# Reshaping an antibody interface against a UPF0102 protein

The target is UPF0102 protein SAMN05216578_11261 from Gammaproteobacteria, possibly a single domain of it: MVSGRRTLRQISGDQAERHAEQLLLGAGMRLLARNYRCKQGELDLVMRDADTVVFVEVRYRRRDLWGDAAETVDWRKQKRVIAAAHHYLLTHPHLANQPCRFDVIAAIGDPADPASYRWLREAFTC

The starting antibody Fv is: VH: EVQLVQSGAEVKKPGASVKVSCKASGYTSTNYIMHWVRQAPGQGLEWIGYIVSKDGITTYRRKFQGRVTMTADTSTSTVYMELSSLRSEDTAVYYCARIDVDWDDASGLYYWGQGTLVTVSS VL: DVQVTQSPSSLSASVGDRVTITCRSSQSLLLLNIFNGLSWYLHKPGKAPQLLIYEASNRASGVPDRFSGSGSGTDFTLTISSLQPEDFATYYCQQYLGDIRTFGQGTKVEIK

Here is the predicted structure of the unmutated complex.
């Protein structure tokens, strides 16, 4: 009976991405891309922090689910993020000479509550 | 399936300009990066630069800076490379080569035009 | 700009021979500490260049298994395991780290 309707998890995930974007914009970053996709993977946000290109993964979990969004290591997701970052740089070669990093924004609980967010700078490397 | 067709051979005098076209067929993509590469007689391949079709961003090798201009017309799937102030050492076959942003194919230059001979002679 | 240098400049070989060509970069070609921005091309007079290998070791679509690439960082190798008549050509490495591209000077593989 689910025929194209968004789930509560999808709605909360979209809210978490919007709030993460606002957090990063408020920190003085500029948005380069939102929801970048290629066949090898996807990027939630691509931001510019001065001359650094920042690839941002947004992780959201409701508190009533198992695990901790910030602490869960998902090597398959990391490989997809790295693959998408590679694709992004190959298709934007003017940015490929710039420094880059991977950040995580983890949100647990209420995506509308700023206290639910944790920004992990340089959370993983290639 | 994907073909890049370049304009025909040209003969130019020193000091003139040449404009070579490269048109894609079999495509619907408007987001691509077109590279230009040349080979002078008896020489190796030499990269000239690229243009990003979507936003017109260009990068040129330093030795061509100021003499080369690349433009893209996405409505006709055509890219142009203009080289000015021609000299005899600009005699070469000029190739276009393309990377499509919408594909997950190879990161190298997979699609090539047939080449355009430009001869600069007095 | 990043420079790449091929060795040898030319070689003579027979059909069936194993051929090895090297490419050395003036700096590391790793992007994101994982992806090597190095490709190999085959070029014959009167034809467009043909992509053989990308990201140091990946064969492009339609390239026979006898072609392989290896290496990482600054030192790269193209190997042709058993040379065929159609493989007599000039081979080029190209670095594509960042926005500037640089071709090696080429290696001509000639029939003995």
């Amino acid at each position: 009976m689910v025929s194209g309707r968004r789930t509560l998890r999808q709605i909360s995930g979209d809210q978490a991405e919007r709030h993460a974007e606002q957090l990063l914009l408020g920190a003085g970053m500029r948005l380069l891309a939102r929801n970048y996709r290629c066949k090898q993977g996807e990027l939630d946000l691509v931001m510019r922090d001065a001359d650094t290109v920042v690839f941002v993964e947004v992780r959201y979990r409701r508190r009533d689910l198992w695990g901790d969004a910030a602490e869960t290591v998902d090597w398959r997701k990391q490989k997809r993020v790295i693959a998408a970052a590679h694709h992004y740089l190959l298709t934007h070669p003017h940015l490929a000479n710039q420094p880059c990093r991977f950040d995580v924004i983890a949100a647990i609980g209420d995506p509308a509550d700023p206290a639910s967010y944790r920004w992990l700078r340089e959370a993983f490397t290639c | 399936e994907v073909q890049l067709v370049q304009s025909g051979a040209e003969v130019k005098k020193p000091g003139a300009s040449v404009k070579v076209s490269c048109k894609a067929s079999g495509y619907t993509s408007t987001n691509y990066i077109m590279h230009w590469v040349r080979q002078a007689p008896g020489q190796g391949l030499e990269w000239i630069g690229y243009i990003v079709s979507k936003d017109g961003i260009t990068t040129y090798r330093r030795k061509f800076q100021g003499r080369v201009t690349m433009t893209a017309d996405t409505s006709t799937s055509t890219v142009y490379m203009e080289l000015s102030s021609l000299r005899s050492e600009d005699t070469a076959v000029y190739y276009c080569a393309r990377i499509d942003v919408d594909w997950d194919d190879a990161s190298g230059l997979y699609y090539w035009g047939q080449g355009t001979l430009v001869t600069v002679s007095s | 700009d990043v420079q790449v240098t091929q060795s040898p400049s030319s070689l003579s070989a027979s059909v069936g021979d194993r051929v090895t060509i090297t490419c050395r970069s003036s700096q590391s070609l790793l992007l994101l500490n994982i992806f090597n921005g190095l490709s190999w091309y085959l070029h014959k007079p009167g034809k467009a260049p043909q992509l053989l290998i990308y990201e140091a070791s990946n064969r492009a679509s339609g390239v026979p298994d006898r072609f392989s690439g290896s290496g990482s960082g600054t030192d790269f190798t193209l190997t042709i395991s058993s040379l065929q008549p159609e493989d007599f050509a000039t081979y080029y490495c190209q670095q594509y780290l960042g926005d500037i591209r640089t071709f090696g000077q080429g290696t001509k593989v000639e029939i003995k």

The site centres on a largely helical stretch of the target, from Ile82 to Pro93, bordered by strands and by loop residues such as Lys39. Antibody residues always carry VH or VL, and unprefixed residues are the target's. Numbering runs sequentially along each chain. Every structure and binding outcome here is computed rather than measured. Each mutant is compared with the working design, the best so far.

## 1. VL p.Arg101Met

How does VL p.Arg101Met change binding? It is predicted to leave binding about as is. VL Arg101, in CDR-L3, only grazes Pro93, and methionine makes no lasting contact, so the charge seems to matter little here. We keep arginine.

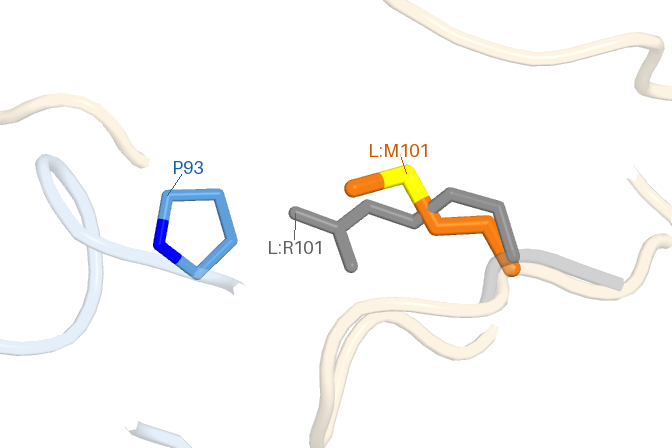
VL p.Arg101Met beside Pro93, with the old side chain gray, the new one orange and target residues blue. The close-ups each come from a single predicted structure, whose polar contacts are dashed; only those that persist from model to model count as bonds in the text.

## 2. VL p.Gly37Leu

Would VL p.Gly37Leu make binding weaker or stronger? Stronger, the prediction says. Glycine at this CDR-L1 position has no stable contact, whereas leucine reaches Leu90, plausibly burying more hydrophobic surface. Elsewhere, VL Glu55 gains a hydrogen bond to His86, VL Asp99 loses one to Asn97, and VH Ile57 leaves His94. This mutant becomes the working design.

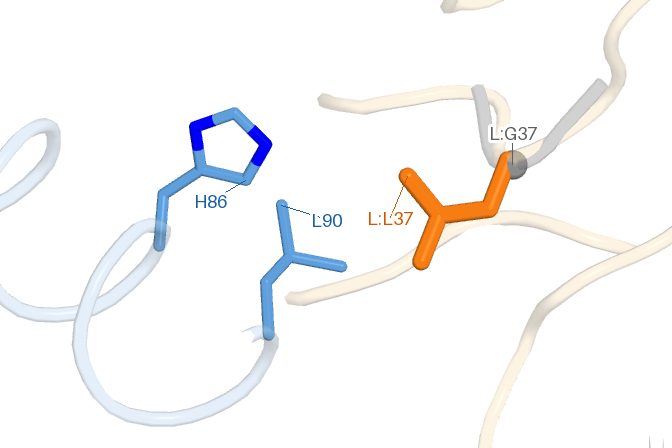
VL p.Gly37Leu with His86 and Leu90.

## 3. VH p.Val101Leu + VL p.Leu32Phe + VL p.Phe35Leu

If this triple mutant were made, would it lose grip? No, its grip is expected to tighten. In CDR-L1, VL Phe32 retains leucine's contacts with Ala85, His86, Leu89 and Phe102, gives up Cys126, and adds Phe55, Ile82 and Cys100. A broad ring seems to suit this mostly hydrophobic pocket. VL Leu35 still meets Ile82 and His86.

In CDR-H3, VH Leu101 rests against His87, replacing valine's backbone hydrogen bond to that residue and its contact with Thr91. The pose shifts, and VH Tyr50 gains a hydrogen bond to the Leu90 backbone. We carry all three mutations forward, unable to credit any one alone.

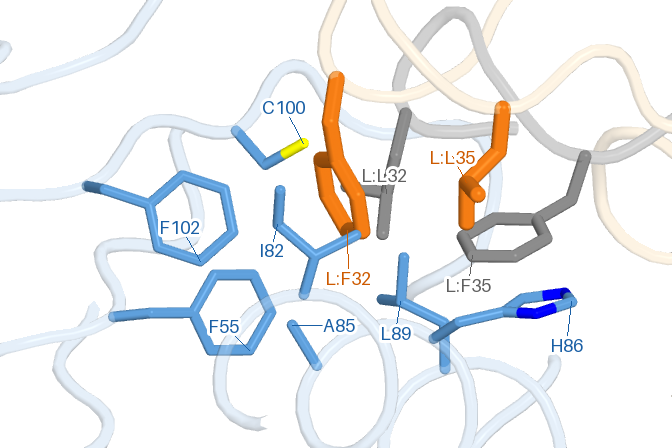
VL p.Leu32Phe + VL p.Phe35Leu among Phe55, Ile82, His86, Leu89 and Phe102.

## 4. VH p.Leu101Val + VH p.Ala106Thr + VL p.Ile100Pro

How does this mutant bind compared with the working design? Far more weakly, as modelled. VH Leu101 lies against His87 beforehand, while VH Ala106 and VL Ile100 have no regular partner. The mutant has no reliable placement, so its contacts are unknown. Proline might distort CDR-L3, but we cannot separate the three effects. None is kept.

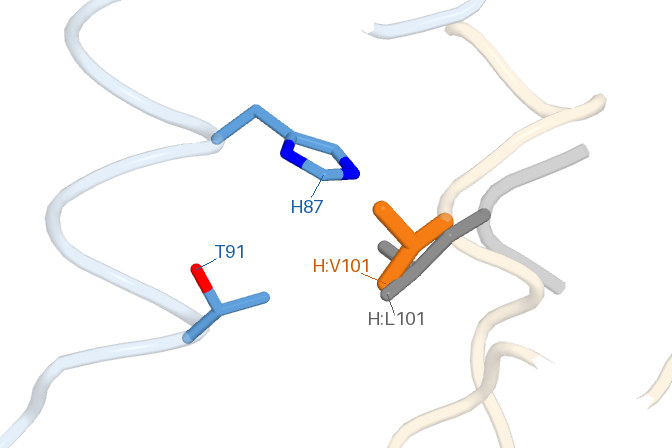
VH p.Leu101Val near His87 and Thr91, overlaid on the earlier pose.

## 5. VH p.Val52Ile

What does VH p.Val52Ile do to binding? Predicted binding hardly moves. The larger CDR-H2 side chain keeps Thr91 and also reaches Pro93, but VH Tyr50 loses its hydrogen bond. Gain and loss may cancel, and valine stays.

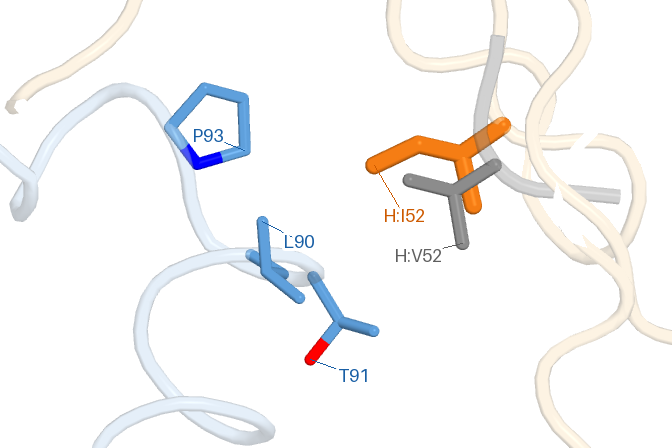
VH p.Val52Ile with Leu90, Thr91 and Pro93.

## 6. VH p.Ile33Tyr + VH p.Tyr50Ala + VH p.Asp102Asn

Would this mutant be a weaker binder or a stronger one? Far weaker, by prediction. In the working design, VH Ile33 touches Leu90, VH Tyr50 bonds to the Leu90 backbone and leans on Pro93, and VH Asp102 skims Lys39. No trustworthy complex emerges for the mutant. Crowding, a lost ring or a lost charge could each contribute, and we retain none of the mutations.

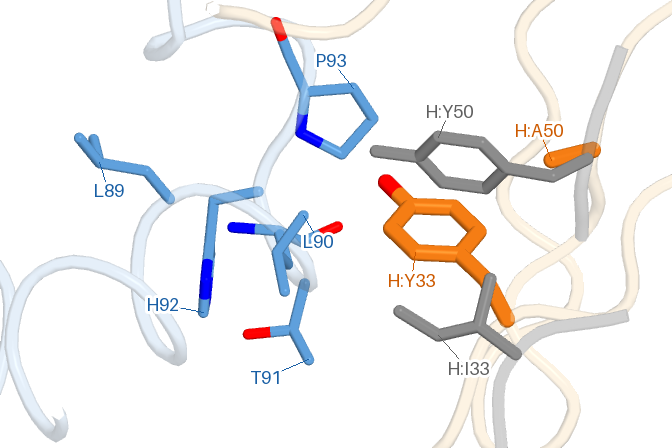
VH p.Ile33Tyr + VH p.Tyr50Ala beside Leu89 through Pro93, overlaid on the earlier pose.

## 7. VH p.Tyr50Trp + VH p.Leu101Tyr + VH p.Trp103His

Would these mutations cost the antibody grip? Yes, its modelled grip loosens greatly. They replace the VH Tyr50 side chain at Leu90 and Pro93, enlarge the residue against His87, and shrink one that brushes Lys39. The bulkier rings may not fit, but the pose is too uncertain to tell. The working design stands.

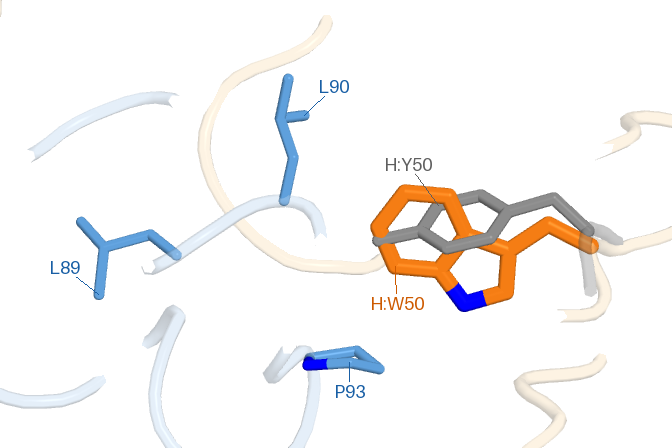
VH p.Tyr50Trp near Leu89, Leu90 and Pro93, overlaid on the earlier pose.

## 8. VH p.Trp103Asp

How does the VH p.Trp103Asp mutant compare with the working design? It is predicted to bind more tightly. The large CDR-H3 tryptophan scarcely reaches Lys39, whereas aspartate makes a backbone hydrogen bond to Gln40. A small polar residue may let the loop settle better, and its negative charge may suit the nearby lysine. We carry it forward.

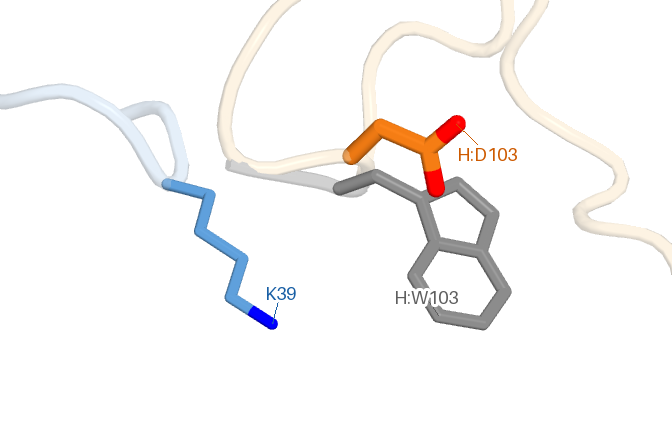
VH p.Trp103Asp beside Lys39.

## 9. VH p.Asp102Glu

How does VH p.Asp102Glu affect binding? It sharply erodes predicted binding. Aspartate only brushes Lys39, and glutamate holds no contact. Elsewhere, VH Tyr50 loses its hydrogen bond and VH Thr59 leaves Pro93. The residue's own contacts do not explain so large a drop; perhaps the shorter acid helps shape CDR-H3. Aspartate stays.

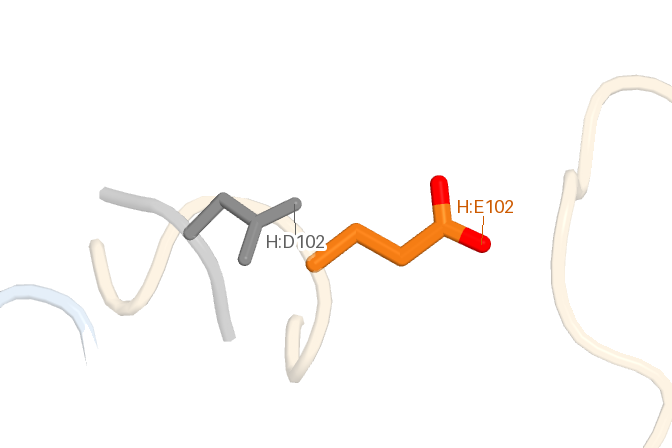
VH p.Asp102Glu, with no target residue close enough to draw.

## 10. VH p.Ile33Val + VH p.Leu101Val + VH p.Ala106Gly

Would these three smaller residues bind more weakly or more strongly? More weakly, as computed. VH Val33 trades Leu90 for Thr91 and Pro93, and VH Val101 trades His87 for Thr91. VH Gly106 still grazes Gln40 but no longer Leu90. VH Tyr50 also loses its hydrogen bond. The new contacts apparently do not compensate, though no single mutation can be blamed. We keep none.

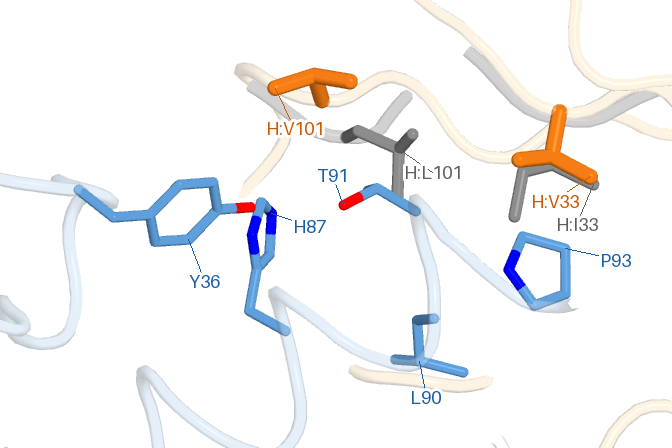
VH p.Leu101Val + VH p.Ile33Val near His87, Leu90, Thr91 and Pro93, with the earlier binder overlaid on the new pose.

## 11. VH p.Tyr50Val

If VH p.Tyr50Val were made, would the antibody lose grip? Yes, its grip is expected to loosen. Tyrosine both bonds to the Leu90 backbone and rests on Pro93. Valine, short and without a hydroxyl, does neither. Neighbouring CDR-H2 residues pick up contacts with Pro93 and His94, seemingly too little to make up the difference. Tyrosine stays.

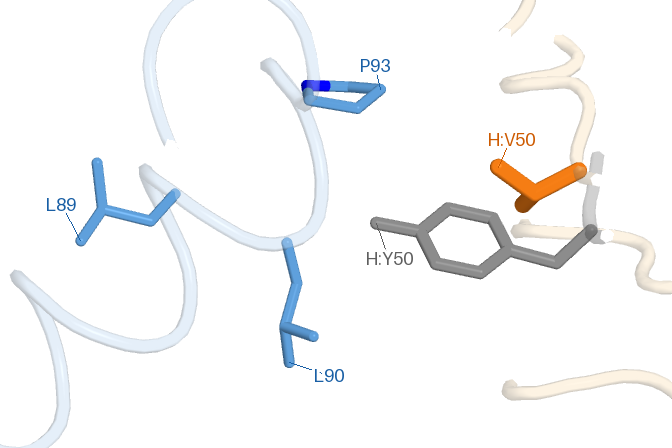
VH p.Tyr50Val with Leu89, Leu90 and Pro93.

## 12. VH p.Tyr50Trp + VH p.Val52His + VL p.Phe32Tyr

How does this combination bind relative to the working design? Much more weakly, in the prediction. It alters VH Tyr50 at Leu90 and Pro93, VH Val52 at Thr91, and VL Phe32 in the pocket. Burying a hydroxyl among hydrophobic residues can be costly, but with three mutations and no dependable pose, that is conjecture. The working design is unchanged.

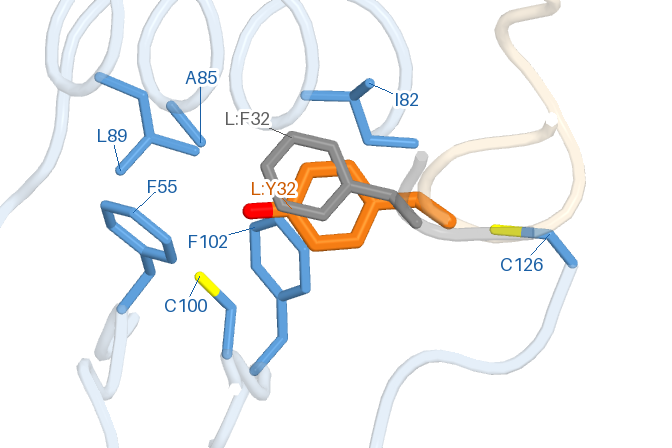
VL p.Phe32Tyr among Phe55, Ile82, Leu89 and Phe102, overlaid on the earlier pose.

## 13. VL p.Phe32Ile

What does VL p.Phe32Ile do to binding? It severely erodes modelled binding. Phenylalanine spans the pocket from Ile82 and Leu89 to Phe55 and Phe102, while the isoleucine mutant finds no convincing placement. Both residues are hydrophobic, so size and shape probably matter. We keep the ring.

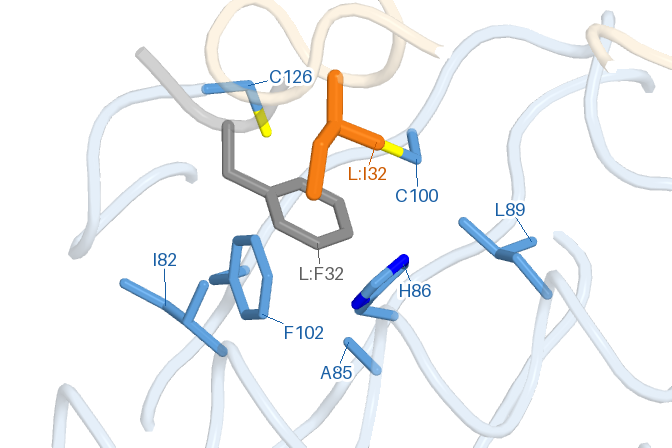
VL p.Phe32Ile among Ile82, Ala85, Leu89, Cys100 and Phe102.

## 14. VH p.Asp104Asn

Would VH p.Asp104Asn make binding weaker or stronger? Weaker, by prediction. Aspartate forms a salt bridge with Lys39, whereas asparagine, similar in size but neutral, keeps no stable contact. That points to charge, although VH Ile33 and VH Val52 also change partners and VH Tyr50 loses its hydrogen bond. Aspartate stays.

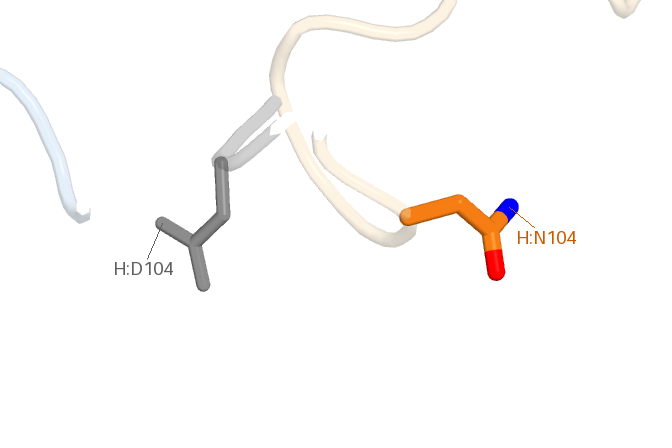
VH p.Asp104Asn, with the earlier binder overlaid on the new pose and no target residue close enough to draw.

## The design and its target

The best design overall is mutant 8, carrying VH p.Val101Leu + VH p.Trp103Asp + VL p.Leu32Phe + VL p.Phe35Leu + VL p.Gly37Leu. It is predicted to bind far better than the start, with moderate confidence in its interface.

Its sequence is: VH: EVQLVQSGAEVKKPGASVKVSCKASGYTSTNYIMHWVRQAPGQGLEWIGYIVSKDGITTYRRKFQGRVTMTADTSTSTVYMELSSLRSEDTAVYYCARIDLDDDDASGLYYWGQGTLVTVSS VL: DVQVTQSPSSLSASVGDRVTITCRSSQSLLLFNILNLLSWYLHKPGKAPQLLIYEASNRASGVPDRFSGSGSGTDFTLTISSLQPEDFATYYCQQYLGDIRTFGQGTKVEIK

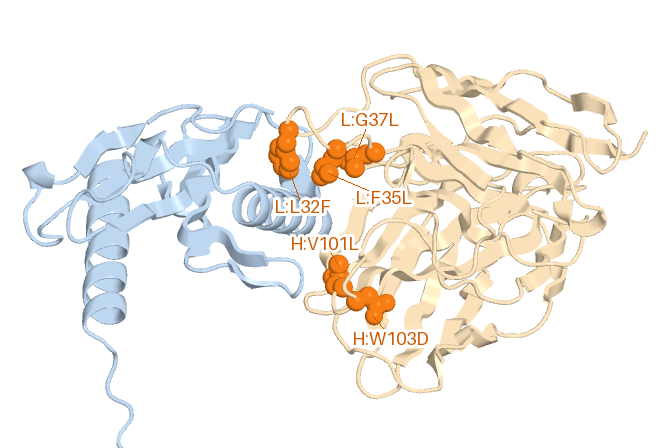
The final complex, with the target pale blue, the binder pale orange and side chains that differ from the start as orange spheres.

So what does this target want? In CDR-L1, the predictions favor phenylalanine at VL 32 for the hydrophobic pocket, with leucines at VL 35 and VL 37 against the helix, both ending up on His86. They favor tyrosine at VH 50 for the Leu90 backbone and Pro93. In CDR-H3, they favor aspartates at VH 102, 103 and 104, near Lys39 and Gln40. VH Leu101 against His87 also appears favorable, though it is never changed alone.

They disfavor swapping the rings for branched aliphatic residues, as with VL Ile32 or VH Val50, lengthening the acid at VH 102, and removing the charge at VH 104.